# Side-chain replacements in a minibinder against dihydrofolate reductase

The target is dihydrofolate reductase from *Candidatus* Cloacimonas sp.

Target sequence: MNPKIIVAMADDRVIGRDNEMPWHIPEDLAWFKQHTMGHPIIMGKETFLSLGAALPGRENVVLSRDQAFRAEKTIVLGSLQEAMRLYPNAFIIGGASIFTQALPMVNTMYITHIQAQIPGNIRFPEYDPAMWDVQVLKKLTSECGHRLIFCIYKRKVNENPETSSRGQHG

Starting binder sequence: MSDEELEEELDELISYGAIRSKKQLKKYVKRWRNSKAPKVREFVKNVKESRGPDFEEELEKLQ

Structure prediction before any mutation:
Amino acid sequence: MNPKIIVAMADDRVIGRDNEMPWHIPEDLAWFKQHTMGHPIIMGKETFLSLGAALPGRENVVLSRDQAFRAEKTIVLGSLQEAMRLYPNAFIIGGASIFTQALPMVNTMYITHIQAQIPGNIRFPEYDPAMWDVQVLKKLTSECGHRLIFCIYKRKVNENPETSSRGQHG
Amino acid sequence: MSDEELEEELDELISYGAIRSKKQLKKYVKRWRNSKAPKVREFVKNVKESRGPDFEEELEKLQ
């Protein structure tokens, strides 16, 4: 089992703006809680500091190379690779630098697409859509009027053809 | 708002991960800086300690 990315993004992969979140979408917060509850969550130090406290019901794993960094009700680790080995059922929740490291290492991403042009300068890393199978899990319009599409992206397996175990004809 | 109502609001915000930015965090810390509710006081204290003196300086500028 590999840890999974979970992220909400607007058009052009915008996930934030310096010192602010450019949206408030309760429906996505509910989706985030629903999927992460009972799972470890892996995040960078700045993401943790923005949350203000450890999220309850989830093992809070914070990535920092600062040996002096401590936070109540968290586990601090020095590398994403170590966190992923120790917490194979975790969700990686950001920020942008952690997503950039995680993208080549994950096989599953939960992406909420907010269908809106919202100004921001922090973006989810570029990914090649052809490398991912996408399933729409849910669609809705938020109370603020934005169309939301909740997707699961699964990395396409087979860069080398598999044998008959694939079961193509049936 | 009673202490119990404030603590419920805080618990809900944290549980949903609703605070997602430094700007949002500053908003709540400013709103609650004089609260006597125990969980709220602890939250404010922990945020100030975790983010350090640059954050506190920025809060003072907002006054």
């Amino acid at each position: 089992m590999n840890p999974k990315i979970i992220v909400a993004m607007a058009d052009d992969r915008v996930i934030g703006r310096d010192n602010e979140m450019p949206w408030h979408i309760p429906e996505d917060l509910a989706w985030f809680k629903q999927h992460t509850m009972g799972h470890p969550i892996i995040m960078g130090k700045e993401t943790f500091l923005s949350l203000g406290a450890a999220l309850p019901g989830r093992e809070n794993v914070v990535l920092s190379r600062d040996q002096a960094f401590r936070a109540e009700k968290t586990i601090v680790l020095g590398s994403l690779q170590e966190a992923m080995r120790l917490y194979p059922n975790a969700f990686i929740i950001g920020g942008a630098s952690i997503f950039t490291q995680a993208l080549p290492m994950v096989n599953t991403m939960y992406i909420t697409h907010i269908q809106a042009q919202i100004p921001g300068n922090i973006r989810f890393p570029e990914y090649d859509p052809a490398m991912w199978d996408v399933q729409v899990l849910k669609k809705l319009t938020s109370e603020c009027g934005h169309r939301l599409i909740f997707c699961i992206y699964k990395r396409k397996v087979n860069e080398n053809p598999e044998t008959s175990s694939r079961g193509q004809h049936g | 708002m009673s202490d119990e109502e404030l603590e419920e609001e805080l618990d809900e915000l944290i549980s949903y991960g609703a605070i997602r930015s430094k700007k949002q965090l500053k908003k709540y810390v400013k709103r609650w800086r004089n609260s006597k509710a125990p969980k709220v006081r602890e939250f404010v204290k922990n945020v100030k300690e975790s983010r350090g003196p640059d954050f506190e300086e920025e809060l003072e500028k907002l006054q």

All structures and binding outcomes described here come from computation rather than experiment.

## Round 1: I14V and G17F

The I14V/G17F variant should bind far less tightly than the starting design, which remains the reference for comparison. In the binder's first helix, Ile14 rests against target Ala53 and Leu55, while Gly17 in the following loop only grazes target Leu29 and Leu55. The variant cannot be placed reliably. Valine may shorten a useful hydrophobic contact, or phenylalanine may crowd a turn suited to glycine.

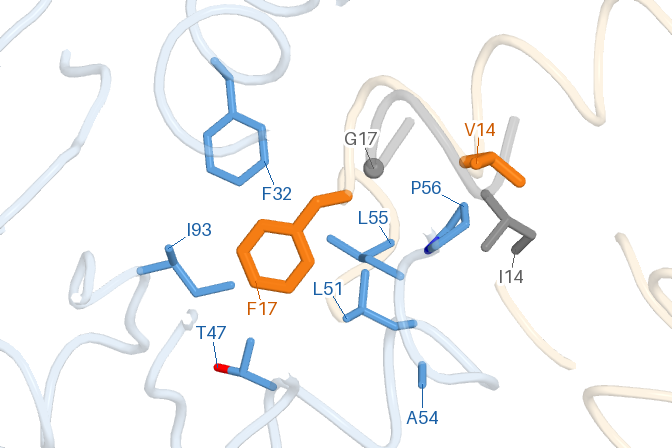
I14V and G17F near target Phe32, Leu51, Leu55 and Pro56, with old side chains in gray, new ones in orange and target residues in blue. The close-ups each come from a single predicted structure, whose polar contacts are dashed; the text follows the consensus of the predictions, so the two can differ.

## Round 2: A18L and R51E

The computed verdict on A18L/R51E is strongly detrimental, and the reference stands. Binder Ala18, in the loop, lies at the edge of target Leu29. Arg51, in the third helix, forms a salt bridge with target Glu46, lies against Leu49 and hydrogen-bonds to its backbone. No dependable binding mode emerges. Glutamate would plausibly repel Glu46 and cannot donate the hydrogen bond, although the larger Leu18 may also contribute.

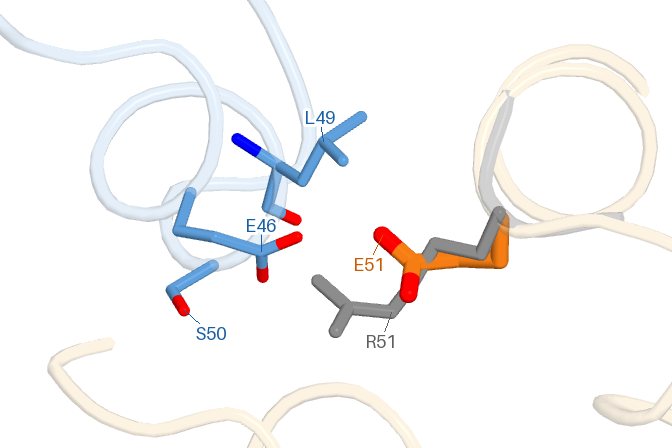
R51E with target Glu46, Leu49 and Ser50, the variant superimposed on the earlier design's pose.

## Round 3: K22E and Q24L

The predicted interaction between the target and the K22E/Q24L variant suffers, so neither replacement is kept. In the binder's second helix, Lys22 leans on target Asn19 and Gln24 brushes target Met21. Neither new side chain holds a consistent contact. Placing a negative charge near the target loop that carries Glu20 may account for part of the loss.

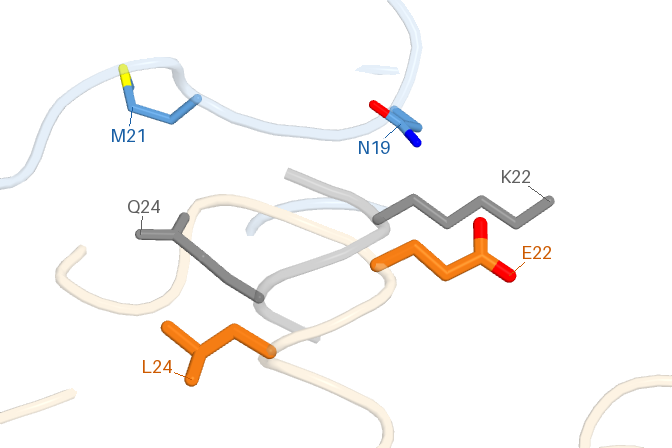
K22E and Q24L beside target Asn19 and Met21.

## Round 4: R20H and R51I

Modelled engagement of the target by the R20H/R51I variant wanes sharply, and the pair is discarded. Binder Arg20, in the loop, lies along target Met21, and Arg51 supplies the polar bonds to target Glu46 and Leu49. The variant's position is uncertain. Histidine has less reach than arginine, and an isoleucine side chain can form neither polar bond, so either replacement could be responsible.

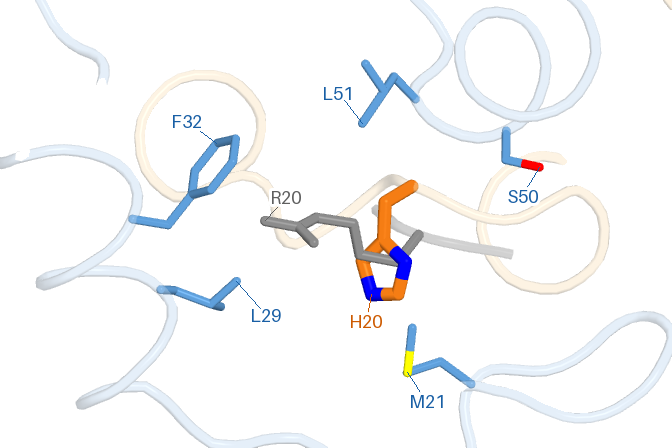
R20H among target Met21, Leu29, Phe32 and Leu51, the variant superimposed on the earlier design's pose.

## Round 5: Y16L and A18I

With Y16L and A18I, the binder's predicted hold on the target loosens greatly, and the reference is unchanged. Binder Tyr16, in the first helix, covers Leu29, Ala30 and Lys33 on a target helix, while Ala18 just reaches Leu29. No convincing complex is obtained. Leucine may be a poor substitute for the flat ring, and branched isoleucine may fit the loop badly.

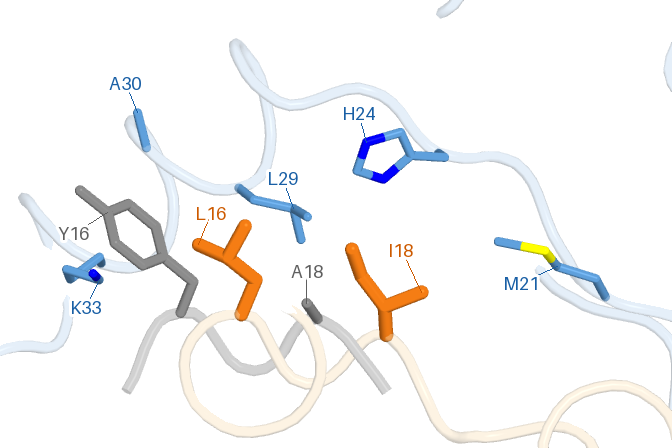
Y16L and A18I near target Leu29, Ala30 and Lys33.

## Round 6: S21G and R51H

In this binder, S21G with R51H is predicted to boost binding, and the variant becomes the reference. Binder Ser21, in the loop, contacts target Glu20 and Met21 and hydrogen-bonds to the Met21 backbone. Gly21 instead makes a main-chain hydrogen bond with the backbone of target Ser50. Its neighbors gain bonds too: binder Arg20 pairs backbone to backbone with target Met21, and the backbones of binder Lys22 and Lys23 bond to target Glu20.

His51 gives up the salt bridge to target Glu46 but preserves both the packing and the hydrogen bond at Leu49, suggesting that the bridge is dispensable here. Glycine probably lets the loop settle closer to the target, though the benefit cannot be assigned to either replacement alone.

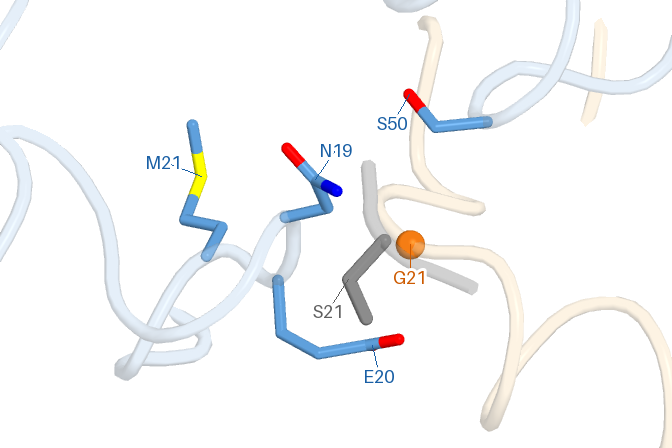
S21G with target Asn19, Glu20, Met21 and Ser50.

## Round 7: Y16A and A18G

The Y16A/A18G variant should bind less tightly than the new reference and is not kept. Of the target residues covered by binder Tyr16, alanine retains Leu29 but no longer reaches Ala30 or Lys33. Binder Gly18 grazes target Leu29 much as Ala18 does. The lost aromatic surface is the more evident explanation, although glycine may also make the loop more flexible.

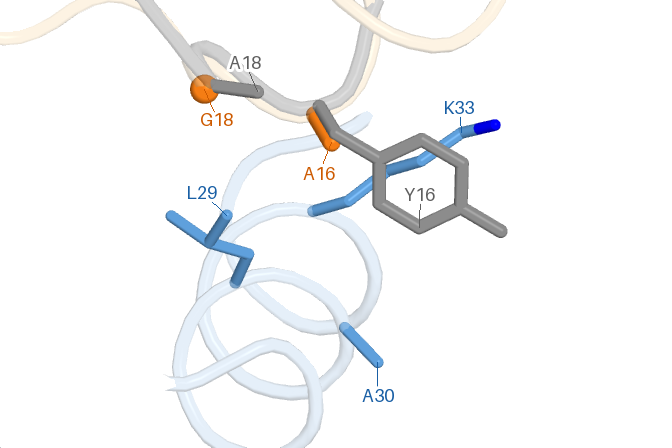
Y16A and A18G facing target Leu29, Ala30 and Lys33.

## Round 8: A18M and Q24G

The computed verdict on A18M/Q24G is strongly detrimental, leaving the reference in place. Binder Ala18 and Gln24 make only glancing contact with target Leu29 and Glu20, respectively, yet the variant finds no reliable placement. These contacts do not explain the result. Glycine may destabilize the second helix, or methionine, like leucine and isoleucine earlier, may be too large for position 18.

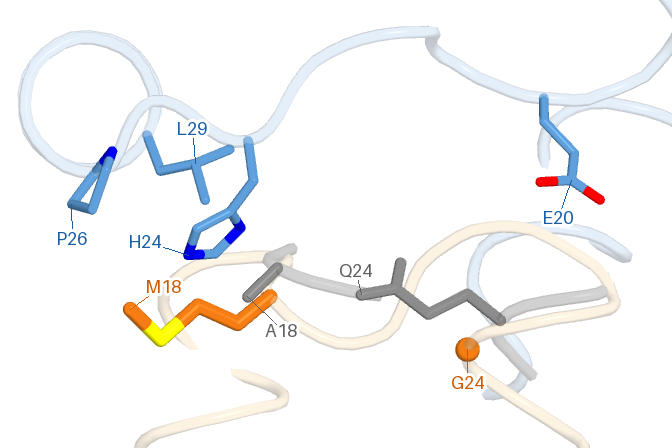
A18M and Q24G near target Glu20, His24, Pro26 and Leu29.

## Round 9: S15W and Y16Q

The predicted interaction with the S15W/Y16Q variant suffers, and both replacements are dropped. Binder Ser15, in the first helix, hydrogen-bonds to target Lys33, touches Pro56 and bonds through its backbone to Arg58. Trp15 keeps the backbone bond and spreads over target Lys33, Met37, Pro56 and Gly57, but loses the bond to Lys33. Binder Gln16 only skims target Leu29, Phe32 and Lys33, and binder Ile14 leaves target Leu55. The added surface apparently fails to offset these losses.

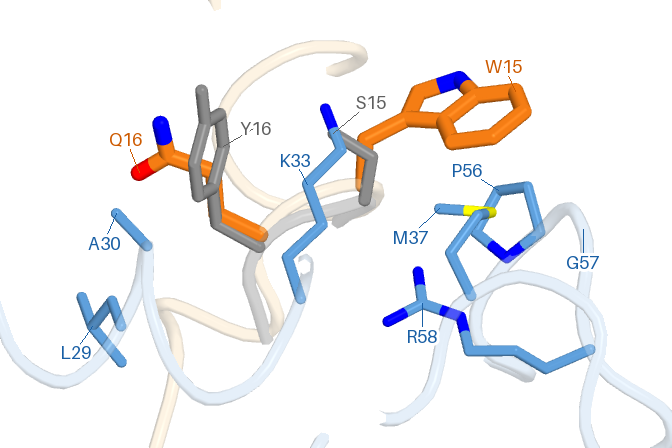
S15W and Y16Q with target Leu29, Lys33, Met37, Pro56 and Arg58.

## Round 10: I19Q and R20Y

Modelled engagement by the I19Q/R20Y variant falls steeply, and the reference stands. In the binder loop, Ile19 lightly touches target Ser50 and Leu51, while Arg20 lies against target Met21 and Leu51 and pairs with the Met21 backbone. The variant has no well-defined binding mode. Ile19 may help shape the loop despite its marginal contacts, and a rigid ring may substitute poorly for flexible arginine.

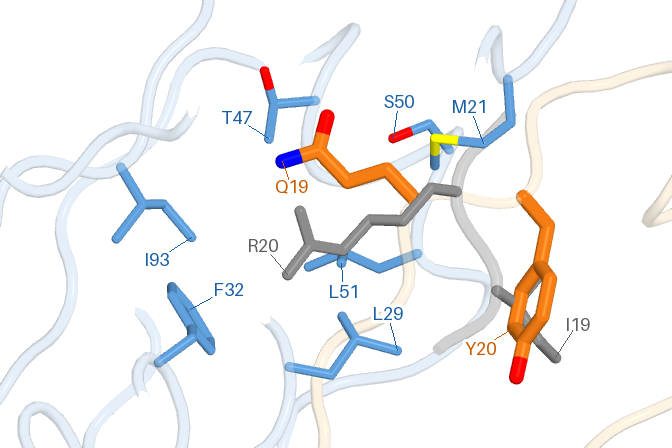
I19Q and R20Y among target Met21, Phe32, Ser50 and Leu51.

## Round 11: Y16Q and H51V

With Y16Q and H51V, the predicted hold loosens greatly, and the pair is rejected. Binder Gln16 rests on target Leu29 alone, while Val51 loses the hydrogen bond and packing that histidine provides at target Leu49. Binder Glu12 gains a salt bridge to target Lys33, but binder Arg20 loses its backbone bond to target Met21, and binder Phe43 and Asn46 part from target Ala53 and Glu72. The drop exceeds that of round 9, which shares Y16Q, hinting that His51 matters, although the comparison also involves S15W.

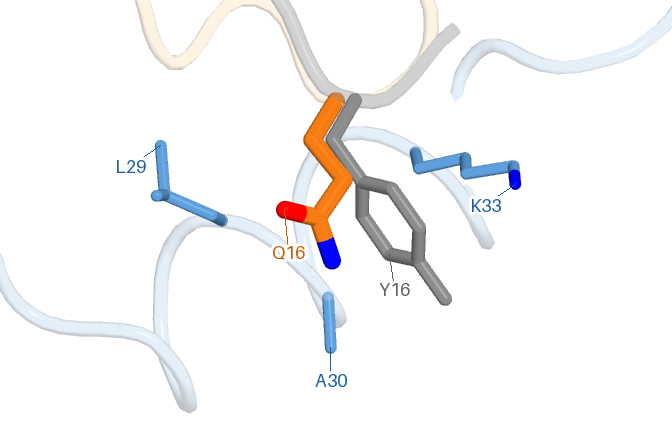
Y16Q facing target Leu29, Ala30 and Lys33.

## Round 12: Y16I and V47E

In this binder, Y16I with V47E is expected to reduce binding severely, so the reference is retained. Binder Val47, in the third helix, sits against target Gly52, and Tyr16 spans target Leu29, Ala30 and Lys33. The complex cannot be modelled with confidence. Isoleucine removes the ring, and glutamate may bury a charge against a glycine that offers no countercharge.

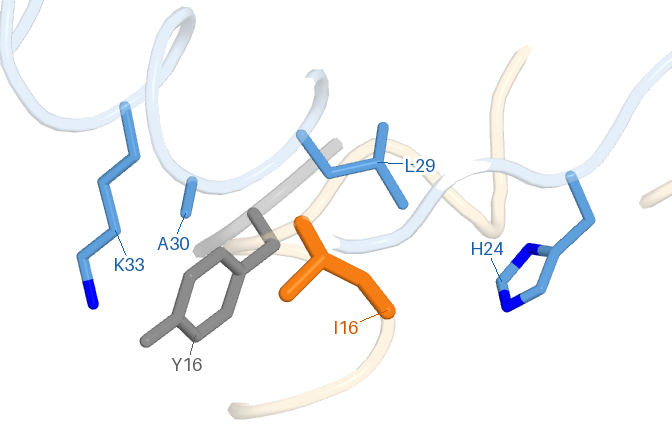
Y16I near target Leu29, Ala30 and Lys33, the variant superimposed on the earlier design's pose.

## Round 13: L25Q and F43Y

The L25Q/F43Y variant should bind far less tightly than the reference and is set aside. Binder Leu25, in the second helix, and Phe43, in the third, meet target Gly52 and Ala53, respectively. No trustworthy placement results. Both replacements add polar groups to a nonpolar contact, which may disturb the interface or the packing between the binder's own helices.

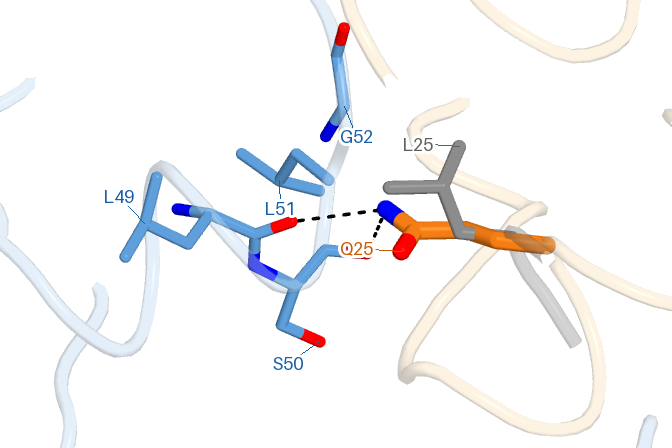
L25Q beside target Leu49, Ser50, Leu51 and Gly52.

## Round 14: I14L and Q24M

The computed verdict on I14L/Q24M is beneficial, and both replacements join S21G and R51H in the reference. Binder Leu14 keeps the contact that isoleucine makes with target Ala53 and exchanges Leu55 for Pro56. Binder Met24, like glutamine, only brushes target Glu20. Binder Ser15 shifts its packing from target Pro56 to Lys33, and binder Arg20 loses its backbone bond to target Met21.

These exchanges do not clearly explain the gain. Leucine may fit this nonpolar loop surface better, and it favors a helix more than isoleucine does, but its effect is not separated from that of Q24M.

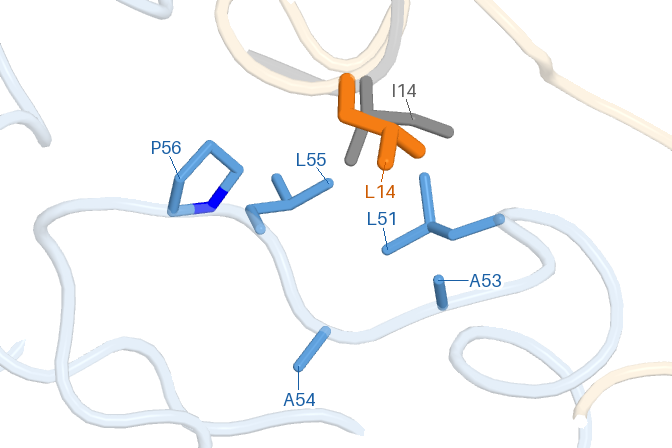
I14L with target Ala53, Leu55 and Pro56.

## Round 15: M24W and L25M

The predicted interaction with the M24W/L25M variant suffers badly, and neither replacement is carried forward. Binder Trp24 reaches target His24, whereas Met25 loses leucine's contact with target Gly52. The binder shifts: its Leu14 trades target Pro56 for Leu55, and its Ala18 and Lys22 settle against target Leu29 and Glu20. The backbone bonds from binder Gly21 and Lys23 to target Ser50 and Glu20 disappear, which probably outweighs the new packing.

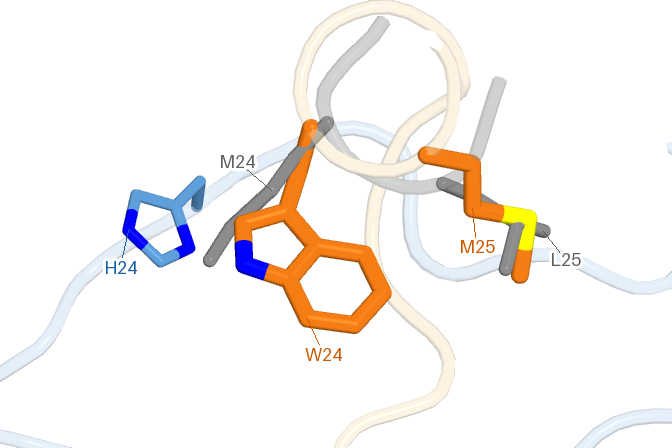
M24W and L25M with target His24, the old binder superimposed on the new pose.

## Round 16: L25H and N46M

Modelled engagement by the L25H/N46M variant wanes, and the reference holds. Binder His25 leaves target Gly52 to lie against Ser50 and hydrogen-bond to its backbone. In the third helix, binder Met46 packs against target Phe48 and Glu72, where asparagine only grazes Glu72. However, binder Val47 loses target Gly52, and His51 loses its bond and packing at target Leu49. The new contacts seem to come at the expense of more useful ones.

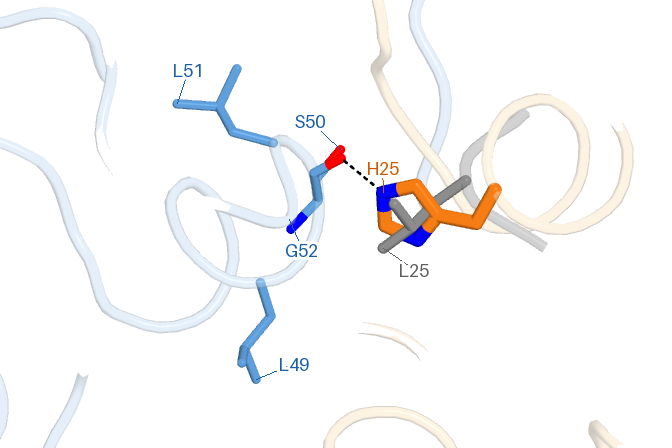
L25H beside target Leu49, Ser50, Leu51 and Gly52.

## Round 17: K22Q and F43R

With K22Q and F43R, the predicted hold loosens greatly, and the pair is discarded. Binder Lys22 lies at the fringe of target Asn19 and Glu20, while Phe43 covers target Gly52 and Ala53. The variant's placement is unresolved. Arginine, like tyrosine earlier, may be too polar for position 43, and removing a positive charge near Glu20 could add to the loss.

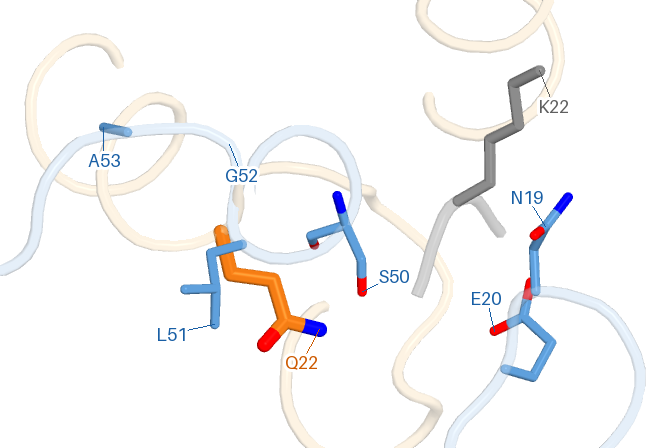
K22Q near target Asn19, Glu20 and Ser50, the variant superimposed on the earlier design's pose.

## Round 18: R20Y and N46L

In this binder, R20Y with N46L is predicted to reduce binding, so the reference stays. Binder Tyr20 keeps arginine's contacts with target Met21 and Leu51 and adds Glu20 and Ser50. Binder Leu46 sits more firmly on target Glu72, and Leu25 gains target Ser50. The broader packing does not explain the decline. Possible costs are the lost positive charge near Glu20 and a nonpolar group pressed against acidic Glu72.

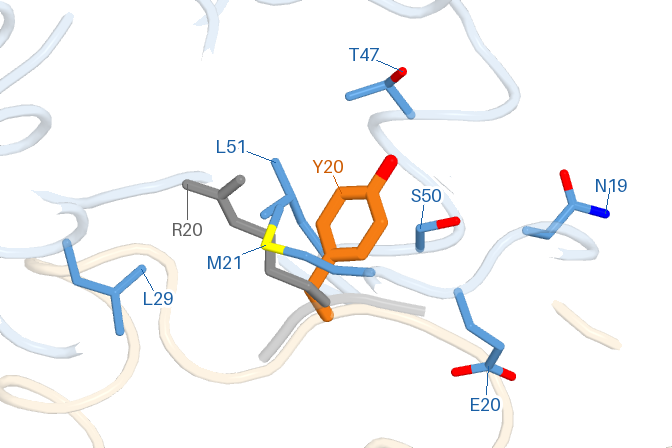
R20Y among target Glu20, Met21, Ser50 and Leu51.

## Round 19: Y16W and I19T

The Y16W/I19T variant should bind far less tightly than the reference and is not adopted. Binder Trp16 covers target Leu29, Ala30 and Lys33 as tyrosine does, and Thr19 turns isoleucine's faint contact into a hydrogen bond with the backbone of target Leu51. Yet the binder shifts, and its Lys23 loses the backbone bond to target Glu20. The larger ring or the more polar loop may displace the binder from its preferred position.

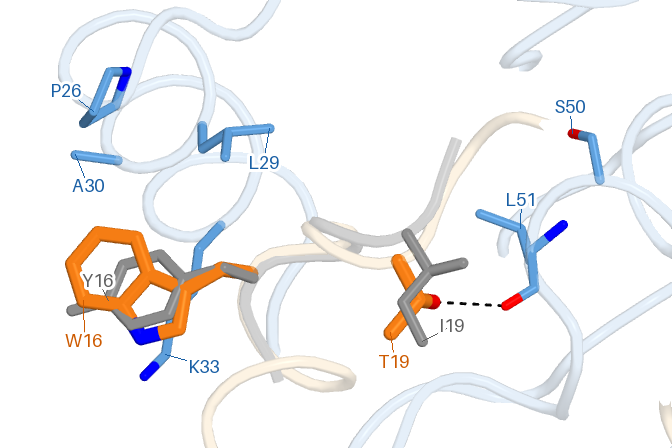
Y16W and I19T near target Leu29, Ala30, Lys33 and Leu51.

## The final design

The best design is the round 14 variant, carrying I14L, S21G, Q24M and R51H. Its interface is modelled with confidence, and it is predicted to bind far better than the starting design.

Final binder sequence: MSDEELEEELDELLSYGAIRGKKMLKKYVKRWRNSKAPKVREFVKNVKESHGPDFEEELEKLQ

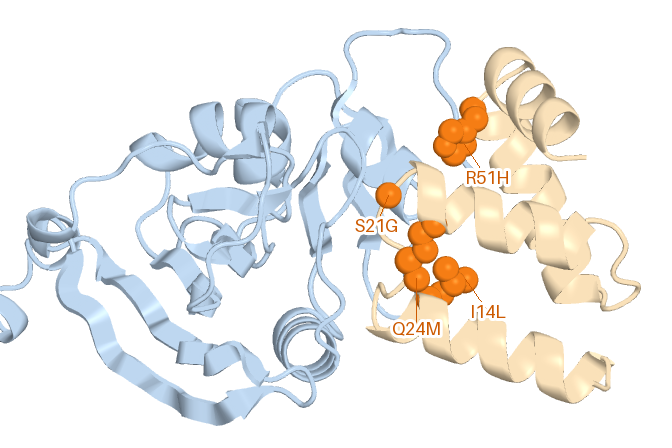
The final complex, with the target in pale blue, the binder in pale orange and side chains that differ from the start as orange spheres.

## What the predictions favor at this target

Because every round pairs replacements, preferences at single positions are inferences. In the binder's first helix, the predictions favor leucine at 14 against target Ala53 and Pro56, serine at 15 bonding to target Lys33 and Arg58, and tyrosine at 16 across target Leu29, Ala30 and Lys33. Every variant lacking Tyr16 fares worse, even one with tryptophan.

The binder's loop and second helix appear to depend on close backbone approach, with Gly21 bonding to target Ser50 and Lys23 to target Glu20. The favored loop keeps Gly17 and Ala18 small, Ile19 nonpolar and Arg20 along target Met21 and Leu51. Binder Lys22 and Met24 are retained despite little direct contact.

Target Gly52 and Ala53 favor a nonpolar cover, supplied by binder Leu25, Phe43 and Val47. Binder position 51 appears to need a side chain able to donate a hydrogen bond to the backbone of target Leu49, as histidine does.

The predictions disfavor polar or charged groups in that nonpolar cover, added bulk at binder positions 17 and 18, and acidic or aliphatic residues at 51. They also argue against extra contact surface that shifts the binder or breaks the hydrogen bonds anchoring it to target Glu20, Leu49 and Ser50.